Designing an antibody Fv against a DUF1816 protein

The target is a DUF1816 domain-containing protein from Pleurocapsales: MMTIDRSSDSSIDGKYWWVEIVTANPQCIYYFGPFQSSQEAQTMGPGYIEDLQAEGAKEIQASIKYCNPKQLTIFEGESC

The starting Fv, with its heavy (H:) and light (L:) chains each numbered sequentially: VH: EVQLVESGGGLVQPGGSLRLSCAASGYTFSSYKINWVRQAPGKGLEWMGWINPSSGKTIYADSVKGRFTFSLDTSKSTAYLQMNSLRAEDTAVYYCARSDSSGNLDYWGQGTLVTVSS VL: DIQMTQSPSSLSASVGDRVTITCKASQNIWIILAWYQQKPGKAPKALIYSADTLESGVPYRFSGSGSGTDFTLTISSLQPEDFATYYCQQGLSLPLTFGQGTKVEIK

Computed backbone of the complex, before any changes:
Amino acid sequence: MMTIDRSSDSSIDGKYWWVEIVTANPQCIYYFGPFQSSQEAQTMGPGYIEDLQAEGAKEIQASIKYCNPKQLTIFEGESC
Amino acid sequence: EVQLVESGGGLVQPGGSLRLSCAASGYTFSSYKINWVRQAPGKGLEWMGWINPSSGKTIYADSVKGRFTFSLDTSKSTAYLQMNSLRAEDTAVYYCARSDSSGNLDYWGQGTLVTVSS
Amino acid sequence: DIQMTQSPSSLSASVGDRVTITCKASQNIWIILAWYQQKPGKAPKALIYSADTLESGVPYRFSGSGSGTDFTLTISSLQPEDFATYYCQQGLSLPLTFGQGTKVEIK
């Protein structure tokens, strides 16, 4: 579904905008992106939430992060 | 033009059953979930759940789980709401509304009234 | 479940007034917030999704703002056709939940 794409490498510090979604049962952290702007992340974010809801994810929390995640899916790990 | 039309409402006794229909037209039926939302007279809106036509997956609100069942006839672009073991507190106008990945209910039917009374 | 609380429950206003309705979520819902308008005897009509994005065909006097837990619907210059009940709705967590409604009445 998602890859880290550096083809438009305009980031000064190697960071990009991401939709971070945290769930329970199981506890997971998902990163969807990368995006060149916070606005692009906001536009795409609701679709990722809907996908997780359809899969039965619980206690969904979403935010936009400007970061460089080491993994796109983290089980019981720490967020960027 | 997108249209949703509910039908099948009426008067039913407590403990009775009723099936509502939501006929959809003007869009690709499988691209949007069908949500059921009800509104008791003079009250606010209560989401009851959705069915996803592309997968058949259903999600029910706790207030109706076990008593109400969503189903589809995709050849007719129609969703159904089967209501069993009806109670007086189920008296409401019942709406169907579609939603997409933005999560909002962008088109609604005009509603059908269900009255549960002795 | 996420509870949505609207303020005020009702208000009276005149044509031309600026009207502000607030909606507070019991938990952070990011921007997954929609606004609906409902006139008596009619189905709700979608106005705004994702907190600030107008549905097609909605007049620009309507605007939405906010993120997290606090959201606002603003009507910049109230028109006669805007007297209705307004509902907010969160879409982040199932079950989807609505605010209790805000009735906007003629003064």
């Amino acid at each position: 579904m998602m890859t880290i794409d550096r083809s438009s490498d305009s980031s000064i510090d190697g960071k990009y905008w991401w939709v971070e979604i945290v769930t329970a049962n199981p506890q997971c952290i998902y990163y969807f992106g990368p995006f060149q702007s916070s606005q692009e992340a906001q536009t795409m974010g609701p679709g990722y939430i809907e996908d997780l809801q359809a899969e039965g994810a619980k206690e969904i929390q979403a935010s936009i992060k400007y970061c460089n995640p080491k993994q796109l899916t983290i089980f019981e790990g720490e967020s960027c | 033009e997108v249209q949703l039309v509910e039908s099948g409402g009426g008067l039913v006794q407590p403990g009775g059953s009723l099936r509502l229909s939501c006929a959809a037209s003007g869009y690709t039926f499988s691209s949007y979930k069908i949500n059921w939302v009800r509104q008791a007279p003079g009250k606010g809106l209560e989401w009851m759940g959705w069915i996803n036509p592309s997968s058949g997956k259903t999600i029910y609100a706790d207030s109706v789980k076990g008593r109400f069942t969503f189903s589809l006839d995709t050849s007719k672009s129609t969703a159904y709401l089967q209501m069993n073991s009806l109670r007086a507190e189920d008296t409401a106008v019942y709406y169907c509304a579609r939603s997409d990945s933005s999560g909002n209910l962008d088109y609604w039917g005009q509603g059908t009234l269900v009255t549960v009374s002795s | 479940d996420i509870q949505m609380t609207q303020s005020p429950s009702s208000l009276s206003a005149s044509v031309g007034d600026r009207v502000t309705i607030t909606c507070k979520a019991s938990q952070n819902i990011w921007i997954i917030l929609a606004w609906y308008q409902q006139k008596p005897g009619k189905a709700p009509k979608a106005l705004i999704y994702s907190a600030d994005t107008l549905e097609s065909g909605v007049p620009y006097r309507f605007s939405g703002s906010g993120s997290g837990t606090d959201f606002t619907l603003t009507i910049s210059s109230l028109q006669p056709e805007d007297f209705a009940t307004y509902y907010c709705q969160q879409g982040l967590s199932l079950p989807l939940t609505f605010g209790q409604g805000t009735k906007v009445e003629i003064k």

All structures and binding outcomes here are computed predictions rather than measurements.

Problem: The starting design, our first template, has no reliably modelled position on the target. What follows from changing K to S at position H:33, S to T at L:50 and L to D at L:94?

Solution: The mutant is expected to be a weaker binder, and the template stays. Its placement is also uncertain, so contacts cannot explain the result.

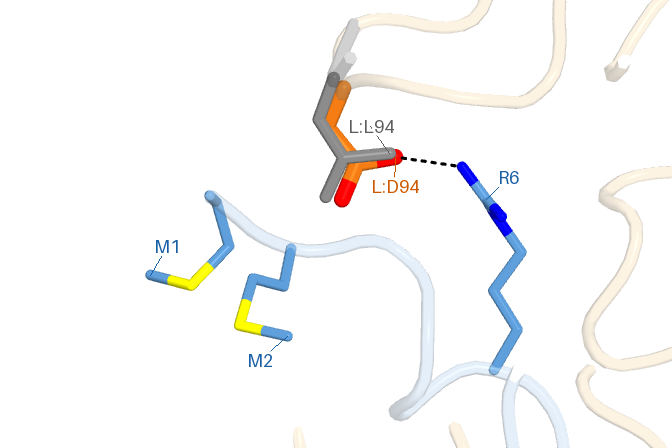
L to D at L:94 near target M1, M2 and R6, with the old binder laid onto the new pose (old side chain gray, new orange, target residues blue). Here and below, any dashes link polar atoms that lie close in one sampled model; the text follows the consensus of the predictions, so the two can differ.

Problem: H:S102, in CDR-H3, has no dependable contacts yet. How does S to T at position H:102 fare?

Solution: It is predicted to weaken binding and is dropped. The complex remains too uncertain to show why an extra methyl group matters.

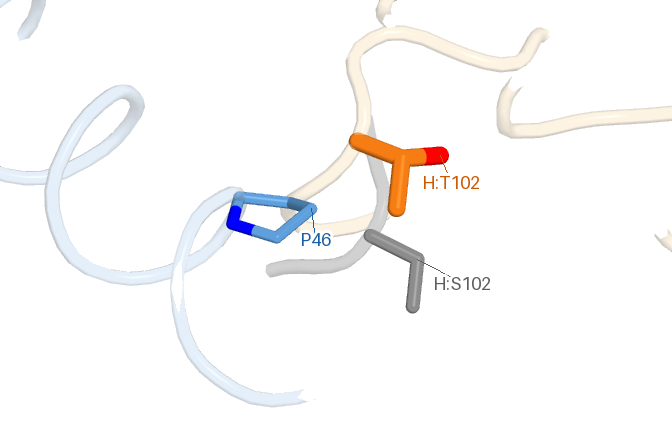
S to T at H:102, with target P46.

Problem: L:S93, in CDR-L3, likewise has no known partner. What about S to I at position L:93?

Solution: This mutant is expected to be a far stronger binder and becomes the template. The Fv now takes a definite position, with L:I93 brushing target I49, Q53 and I60. Light as the contact is, a hydrophobic side chain probably suits those isoleucines better than a hydroxyl does.

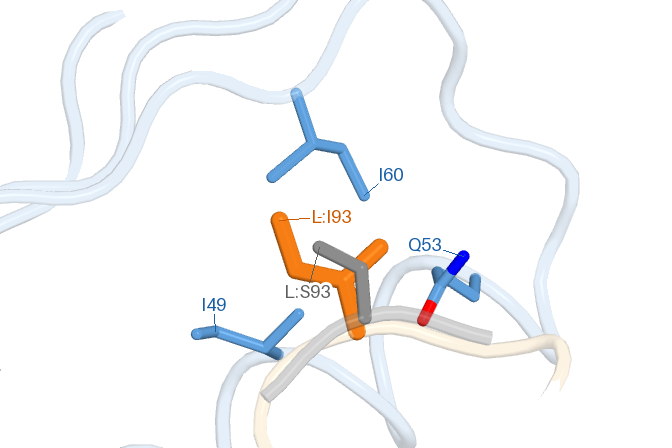
S to I at L:93 beside target I49, Q53 and I60, with the old binder laid onto the new pose.

Problem: L:G91, in CDR-L3, grazes target P46. What does G to A at position L:91 do?

Solution: Predicted binding hardly moves, and the template stays. Alanine also just grazes P46, while L:L94 loses its packing against target E50. The methyl seems tolerated but adds little.

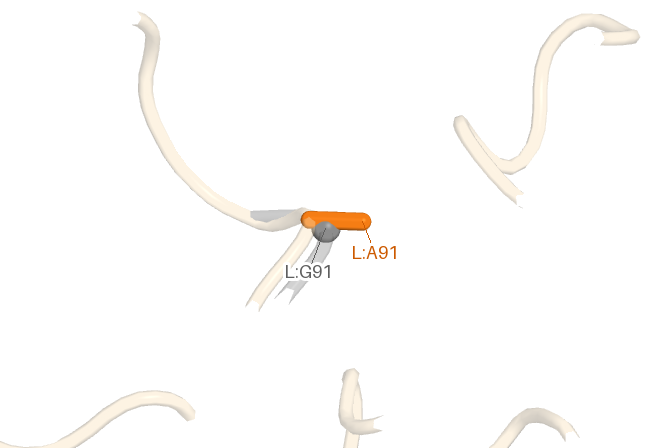
G to A at L:91, with no target residue close enough to draw.

Problem: L:L94 rests against target E50 and Q53, with a backbone hydrogen bond to Q53. What happens with L to E at position L:94?

Solution: The change is predicted to weaken binding greatly and is rejected. The Fv loses its defined placement, plausibly because the new carboxylate would repel E50.

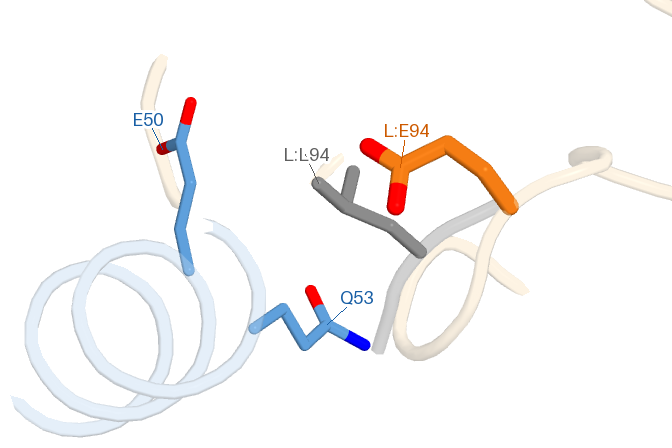
L to E at L:94, with target E50 and Q53.

Problem: H:I59, in CDR-H2, lies against target A54. L:W30, in CDR-L1, covers target Q42, G45, A62, S63 and I64, and L:L94 meets E50 and Q53. What if we combine I to E at position H:59, W to Y at L:30 and L to M at L:94?

Solution: A far weaker binder is expected, so the template stands. No trustworthy complex emerges. Shrinking the broad tryptophan or putting a charge against A54 could be costly, but the changes cannot be separated.

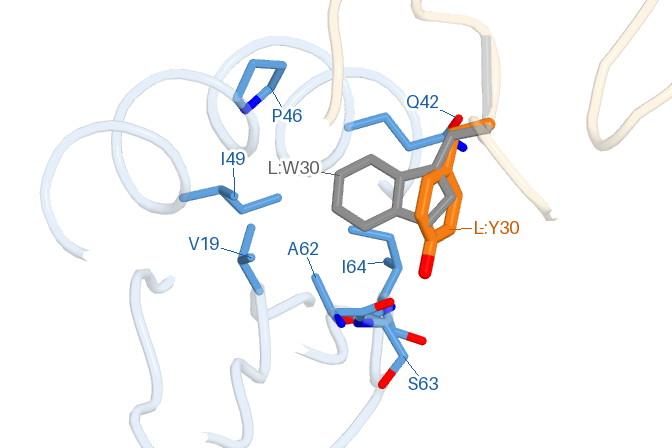
W to Y at L:30, laid onto the earlier pose, with target V19, Q42, P46, I49, A62, S63 and I64.

Problem: L:T53, in CDR-L2, makes no lasting contact with the target. Does T to K at position L:53 matter?

Solution: Binding is predicted to stay about the same, and the change is left out. Lysine just reaches target Q39, while H:S101 loses a backbone hydrogen bond to target G47. This position appears peripheral.

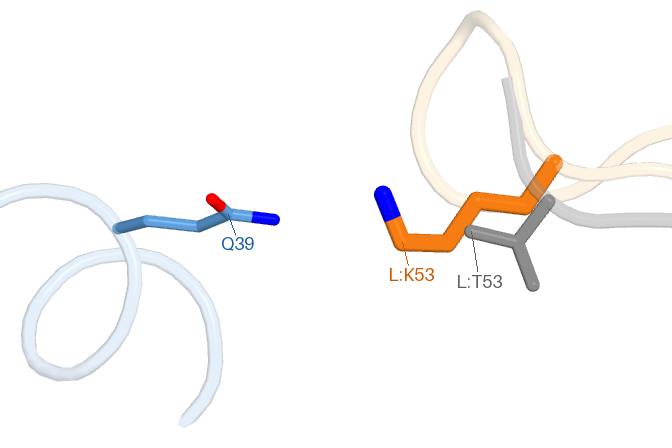
T to K at L:53, with target Q39.

Problem: H:K33, in CDR-H1, leans on target E50 and forms a salt bridge with it. How does K to R at position H:33 compare?

Solution: Arginine is predicted to strengthen binding and enters the template. It keeps the salt bridge, though it and L:L94 no longer pack against E50. H:S102 gains contact with target P46, and the H:S101 bond to G47 goes. The guanidinium group may pair better with the carboxylate, but the contacts do not settle this.

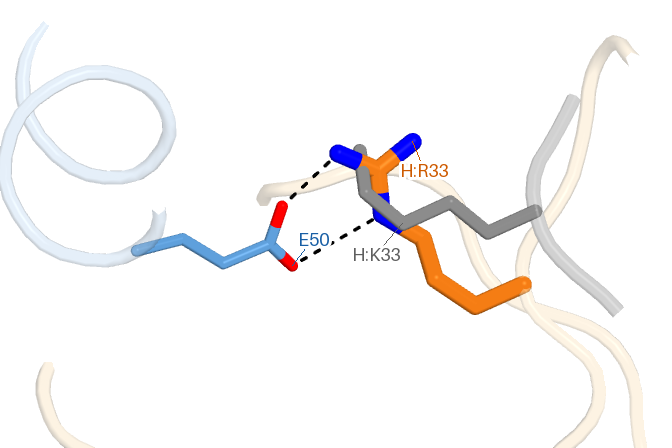
K to R at H:33, with target E50.

Problem: L:I32, in CDR-L1, sits against target P46. What comes of I to Y at position L:32?

Solution: The mutant is expected to be a stronger binder and is the new template. Tyrosine keeps the P46 contact and adds a hydrogen bond to the backbone of target Q42. That bond probably outweighs H:S102 leaving P46 and framework H:K65 approaching the like-charged target K58.

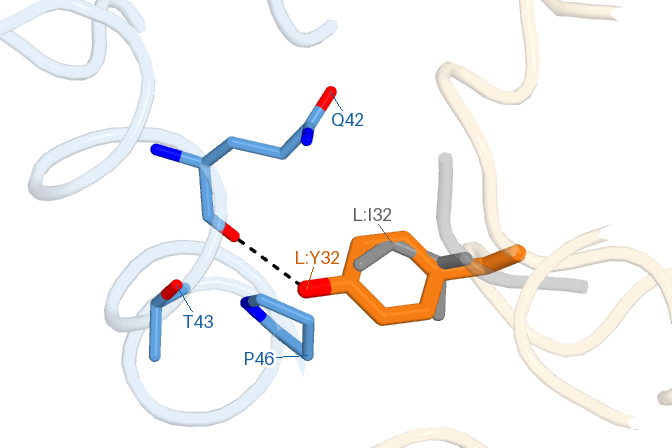
I to Y at L:32, with target Q42, T43 and P46.

Problem: H:R33 pairs with target E50, H:S101 skims target P46, G47 and E50, and L:I93 now nestles against target I60. What do R to K at position H:33, S to K at H:101 and I to S at L:93 do together?

Solution: They are predicted to weaken binding sharply, and none is kept. The placement becomes uncertain again. Two of the changes undo earlier gains, and L:S93 is the likeliest cause, since it was also present in the unplaced starting design.

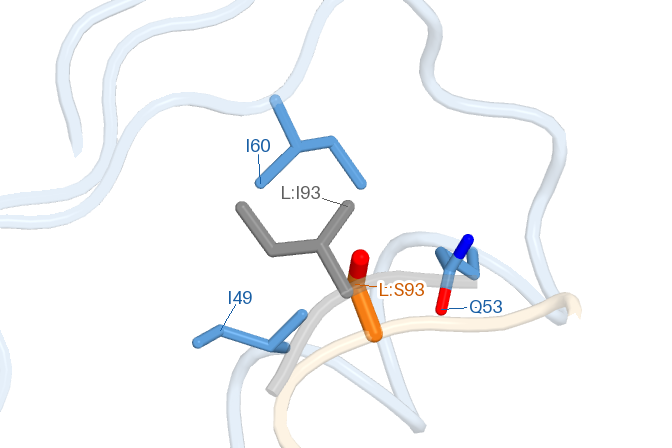
I to S at L:93, with target I49, Q53 and I60.

Problem: H:N52, in CDR-H2, lightly touches target E50. What is the effect of N to E at position H:52?

Solution: Expect a weaker binder, which leaves the template in place. The glutamate finds no steady partner, perhaps repelled by E50, and H:I59 leaves target Q53 and A54. Elsewhere L:Q27 bonds to the backbone of target I60, L:W30 reaches target V19 and H:K65 moves away from K58, apparently without compensating.

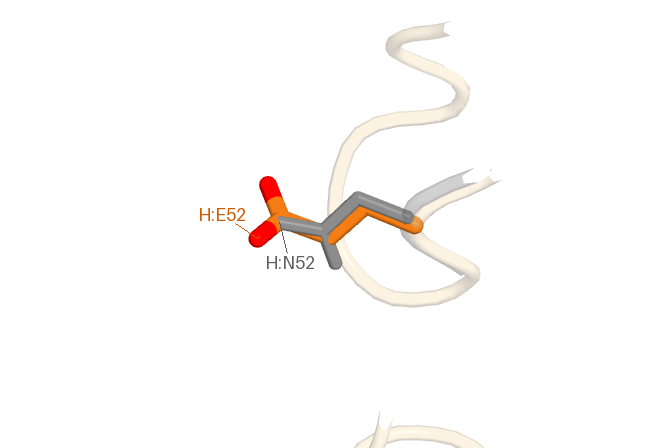
N to E at H:52, with the old binder laid onto the new pose and no target residue close enough to draw.

Problem: L:I31, in CDR-L1, presses against target Q42. How about I to E at position L:31?

Solution: This is predicted to weaken binding severely and is discarded. Glutamate only brushes Q42, and H:I59 loses target Q53. Nonpolar packing seems to suit this spot better than an unpaired charge.

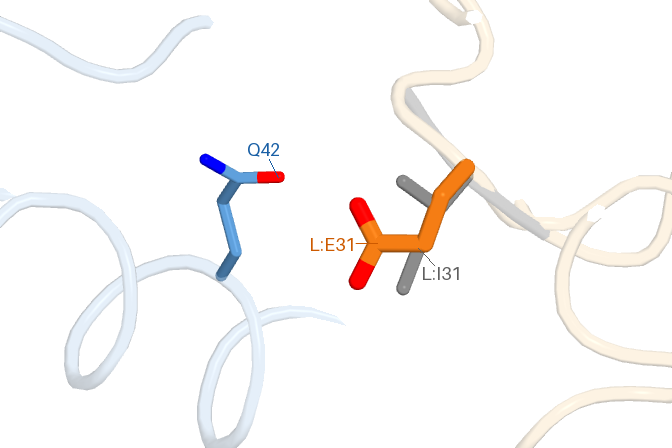
I to E at L:31, with target Q42.

Problem: H:R33 bridges to target E50, L:Y32 engages target Q42 and P46, and L:I93 contacts target I60. What results from R to Y at position H:33, Y to L at L:32 and I to R at L:93?

Solution: The mutant is expected to bind far more weakly, and the template is retained. It has no credible docking position. The changes remove a salt bridge, a hydrogen-bonding hydroxyl and a hydrophobic contact at once, so their shares are unknown.

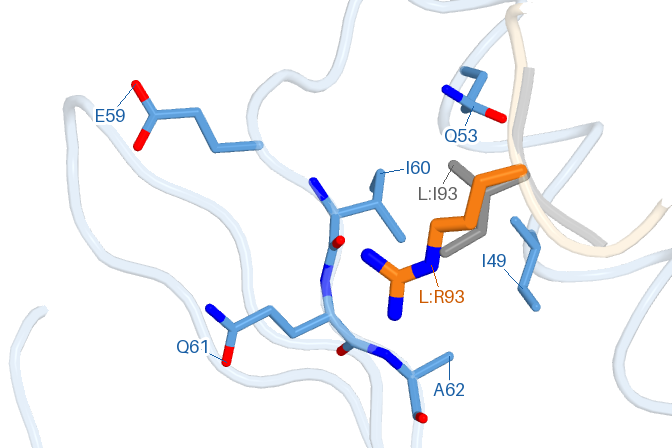
I to R at L:93, laid onto the earlier pose, with target I49, Q53, E59, I60, Q61 and A62.

Problem: L:L92, in CDR-L3, lies against target I49. What does L to F at position L:92 bring?

Solution: It is predicted to weaken binding greatly and is not adopted. Phenylalanine still meets I49, but the Fv shifts, separating H:I59 from target Q53 and H:K65 from K58. The ring is probably too bulky for the space.

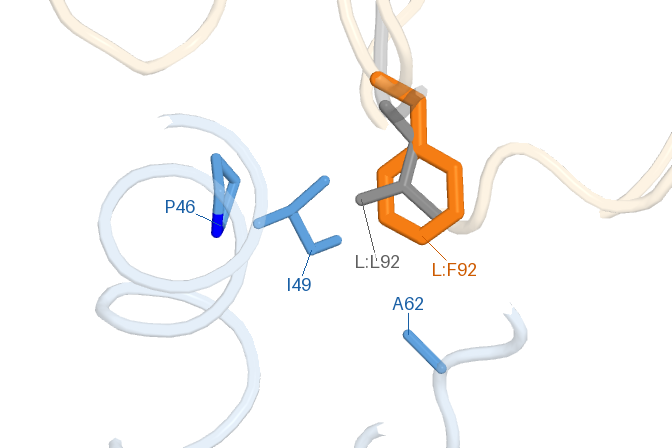
L to F at L:92, with target P46, I49 and A62.

Problem: H:W50, in CDR-H2, rests on target E50, L:T53 has no steady partner, and L:L94 contacts and hydrogen-bonds to target Q53. What about W to K at position H:50, T to N at L:53 and L to M at L:94?

Solution: A stronger binder is expected, and all three join the template. H:K50 keeps the packing against E50 and adds a salt bridge. L:M94 preserves the Q53 interactions and reaches E50, while L:N53 remains unengaged. H:K57 also meets target A54, and H:S102 regains P46. Closer engagement of E50 is a plausible reason, though no single change can take the credit.

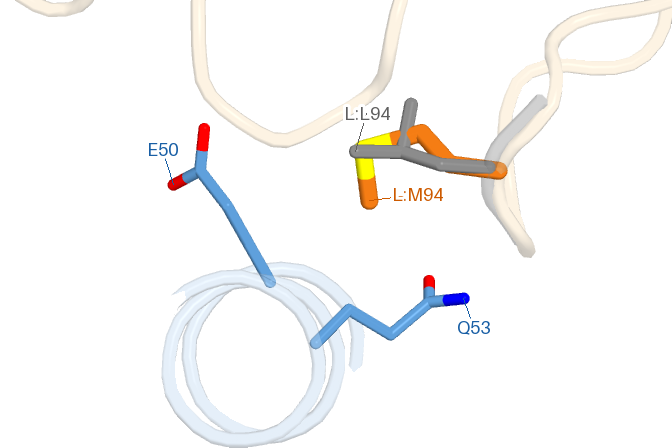
L to M at L:94, with target E50 and Q53.

Problem: H:S101, in CDR-H3, skims target P46, G47 and E50. What does S to K at position H:101 do alone?

Solution: Predicted binding is essentially unchanged, so the template stays. Lysine settles against G47 without bridging to E50, and H:S102 loses P46, perhaps an even trade. This suggests it was not the main trouble in the earlier triple mutant.

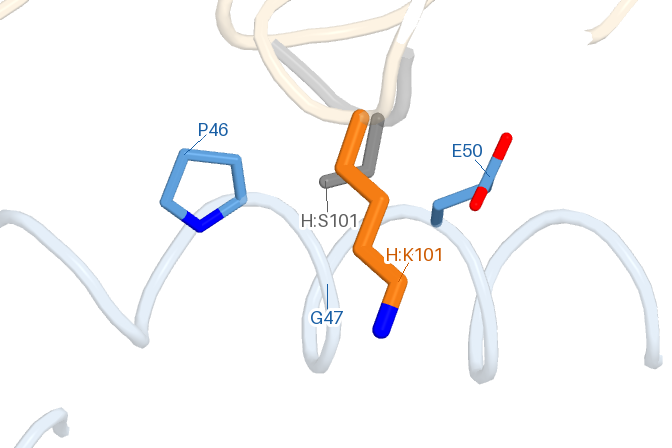
S to K at H:101, with target P46, G47 and E50.

Problem: L:W30 spans target Q42, G45 and A62 to I64, L:L92 touches I49, and L:M94 meets E50 and Q53. How do W to L at position L:30, L to V at L:92 and M to Y at L:94 fare?

Solution: Together they are predicted to weaken binding markedly and are set aside. L:L30 retains only S63 and I64, and L:Y32 stops packing against Q42. L:V92 touches P46 as well as I49, and L:Y94 keeps methionine's contacts. H:S101 replaces H:S102 on P46, and L:Q27 bonds to the I60 backbone. Losing the tryptophan's broad face is the likeliest cost, though it is not tested alone.

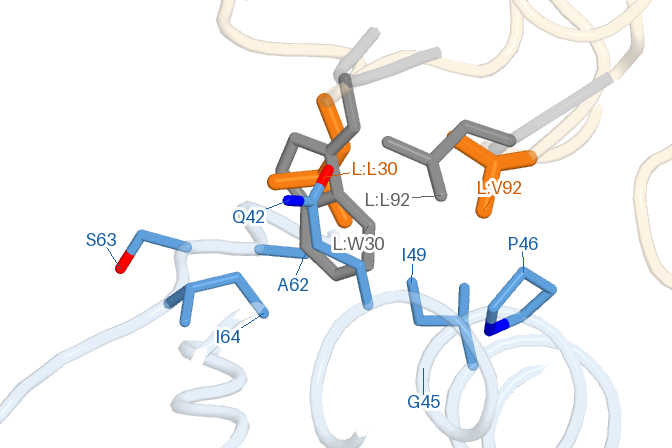
W to L at L:30 and L to V at L:92, with target Q42, G45, P46, I49, A62, S63 and I64.

Problem: H:T58, in CDR-H2, grazes target A54. What happens with T to S at position H:58?

Solution: The mutant is expected to bind about as well and is not carried forward. Serine loses the faint contact, which seems to matter little, and H:S101 settles against P46.

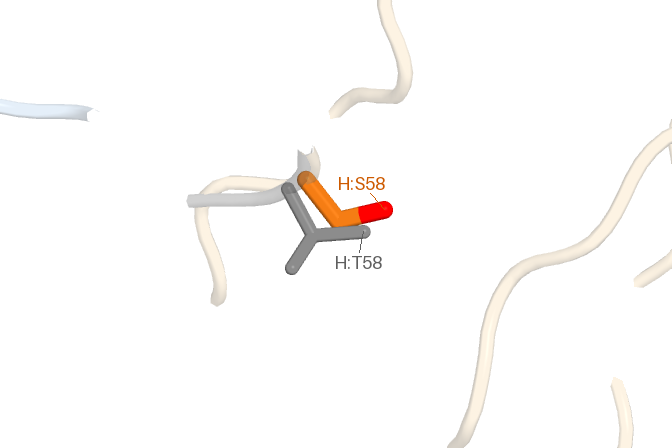
T to S at H:58, with no target residue close enough to draw.

The best design carries H:R33, H:K50, L:Y32, L:N53, L:I93 and L:M94. Its interface is confidently modelled, and it is expected to be a far stronger binder than the start: VH: EVQLVESGGGLVQPGGSLRLSCAASGYTFSSYRINWVRQAPGKGLEWMGKINPSSGKTIYADSVKGRFTFSLDTSKSTAYLQMNSLRAEDTAVYYCARSDSSGNLDYWGQGTLVTVSS VL: DIQMTQSPSSLSASVGDRVTITCKASQNIWIYLAWYQQKPGKAPKALIYSADNLESGVPYRFSGSGSGTDFTLTISSLQPEDFATYYCQQGLIMPLTFGQGTKVEIK

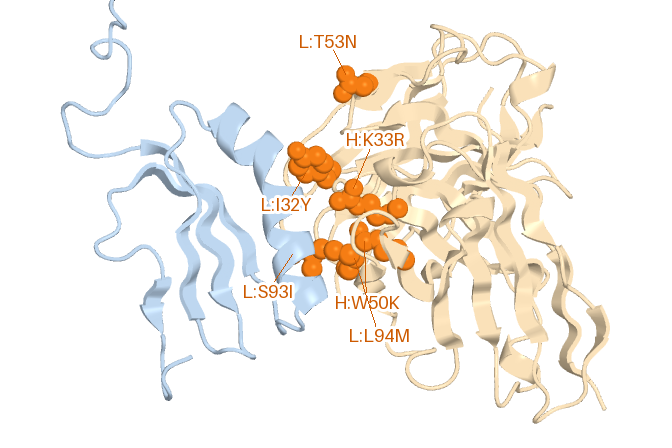
The final complex, with the target pale blue, the binder pale orange and side chains that differ from the start as orange spheres.

For this target, the predictions favor positive side chains facing its acidic helix residues: H:R33 and H:K50 at E50, and H:K57 at E55. They favor hydrophobic packing from CDR-L3, with L:I93 against target I60, a moderately sized L:L92 against I49 and an uncharged L:M94 against E50 and Q53. In CDR-L1, they favor the broad L:W30 across the target's helix and strand, nonpolar L:I31 at Q42, and L:Y32 for both P46 and the Q42 backbone. H:I59 adds packing against Q53 and A54.

The predictions argue against glutamate at L:31, L:94 or H:52, phenylalanine at L:92 and serine at L:93. Smaller side chains at L:30 also look unfavorable, though they appear only alongside other changes. The single changes tried at L:53, L:91, H:58 and H:101 make little predicted difference.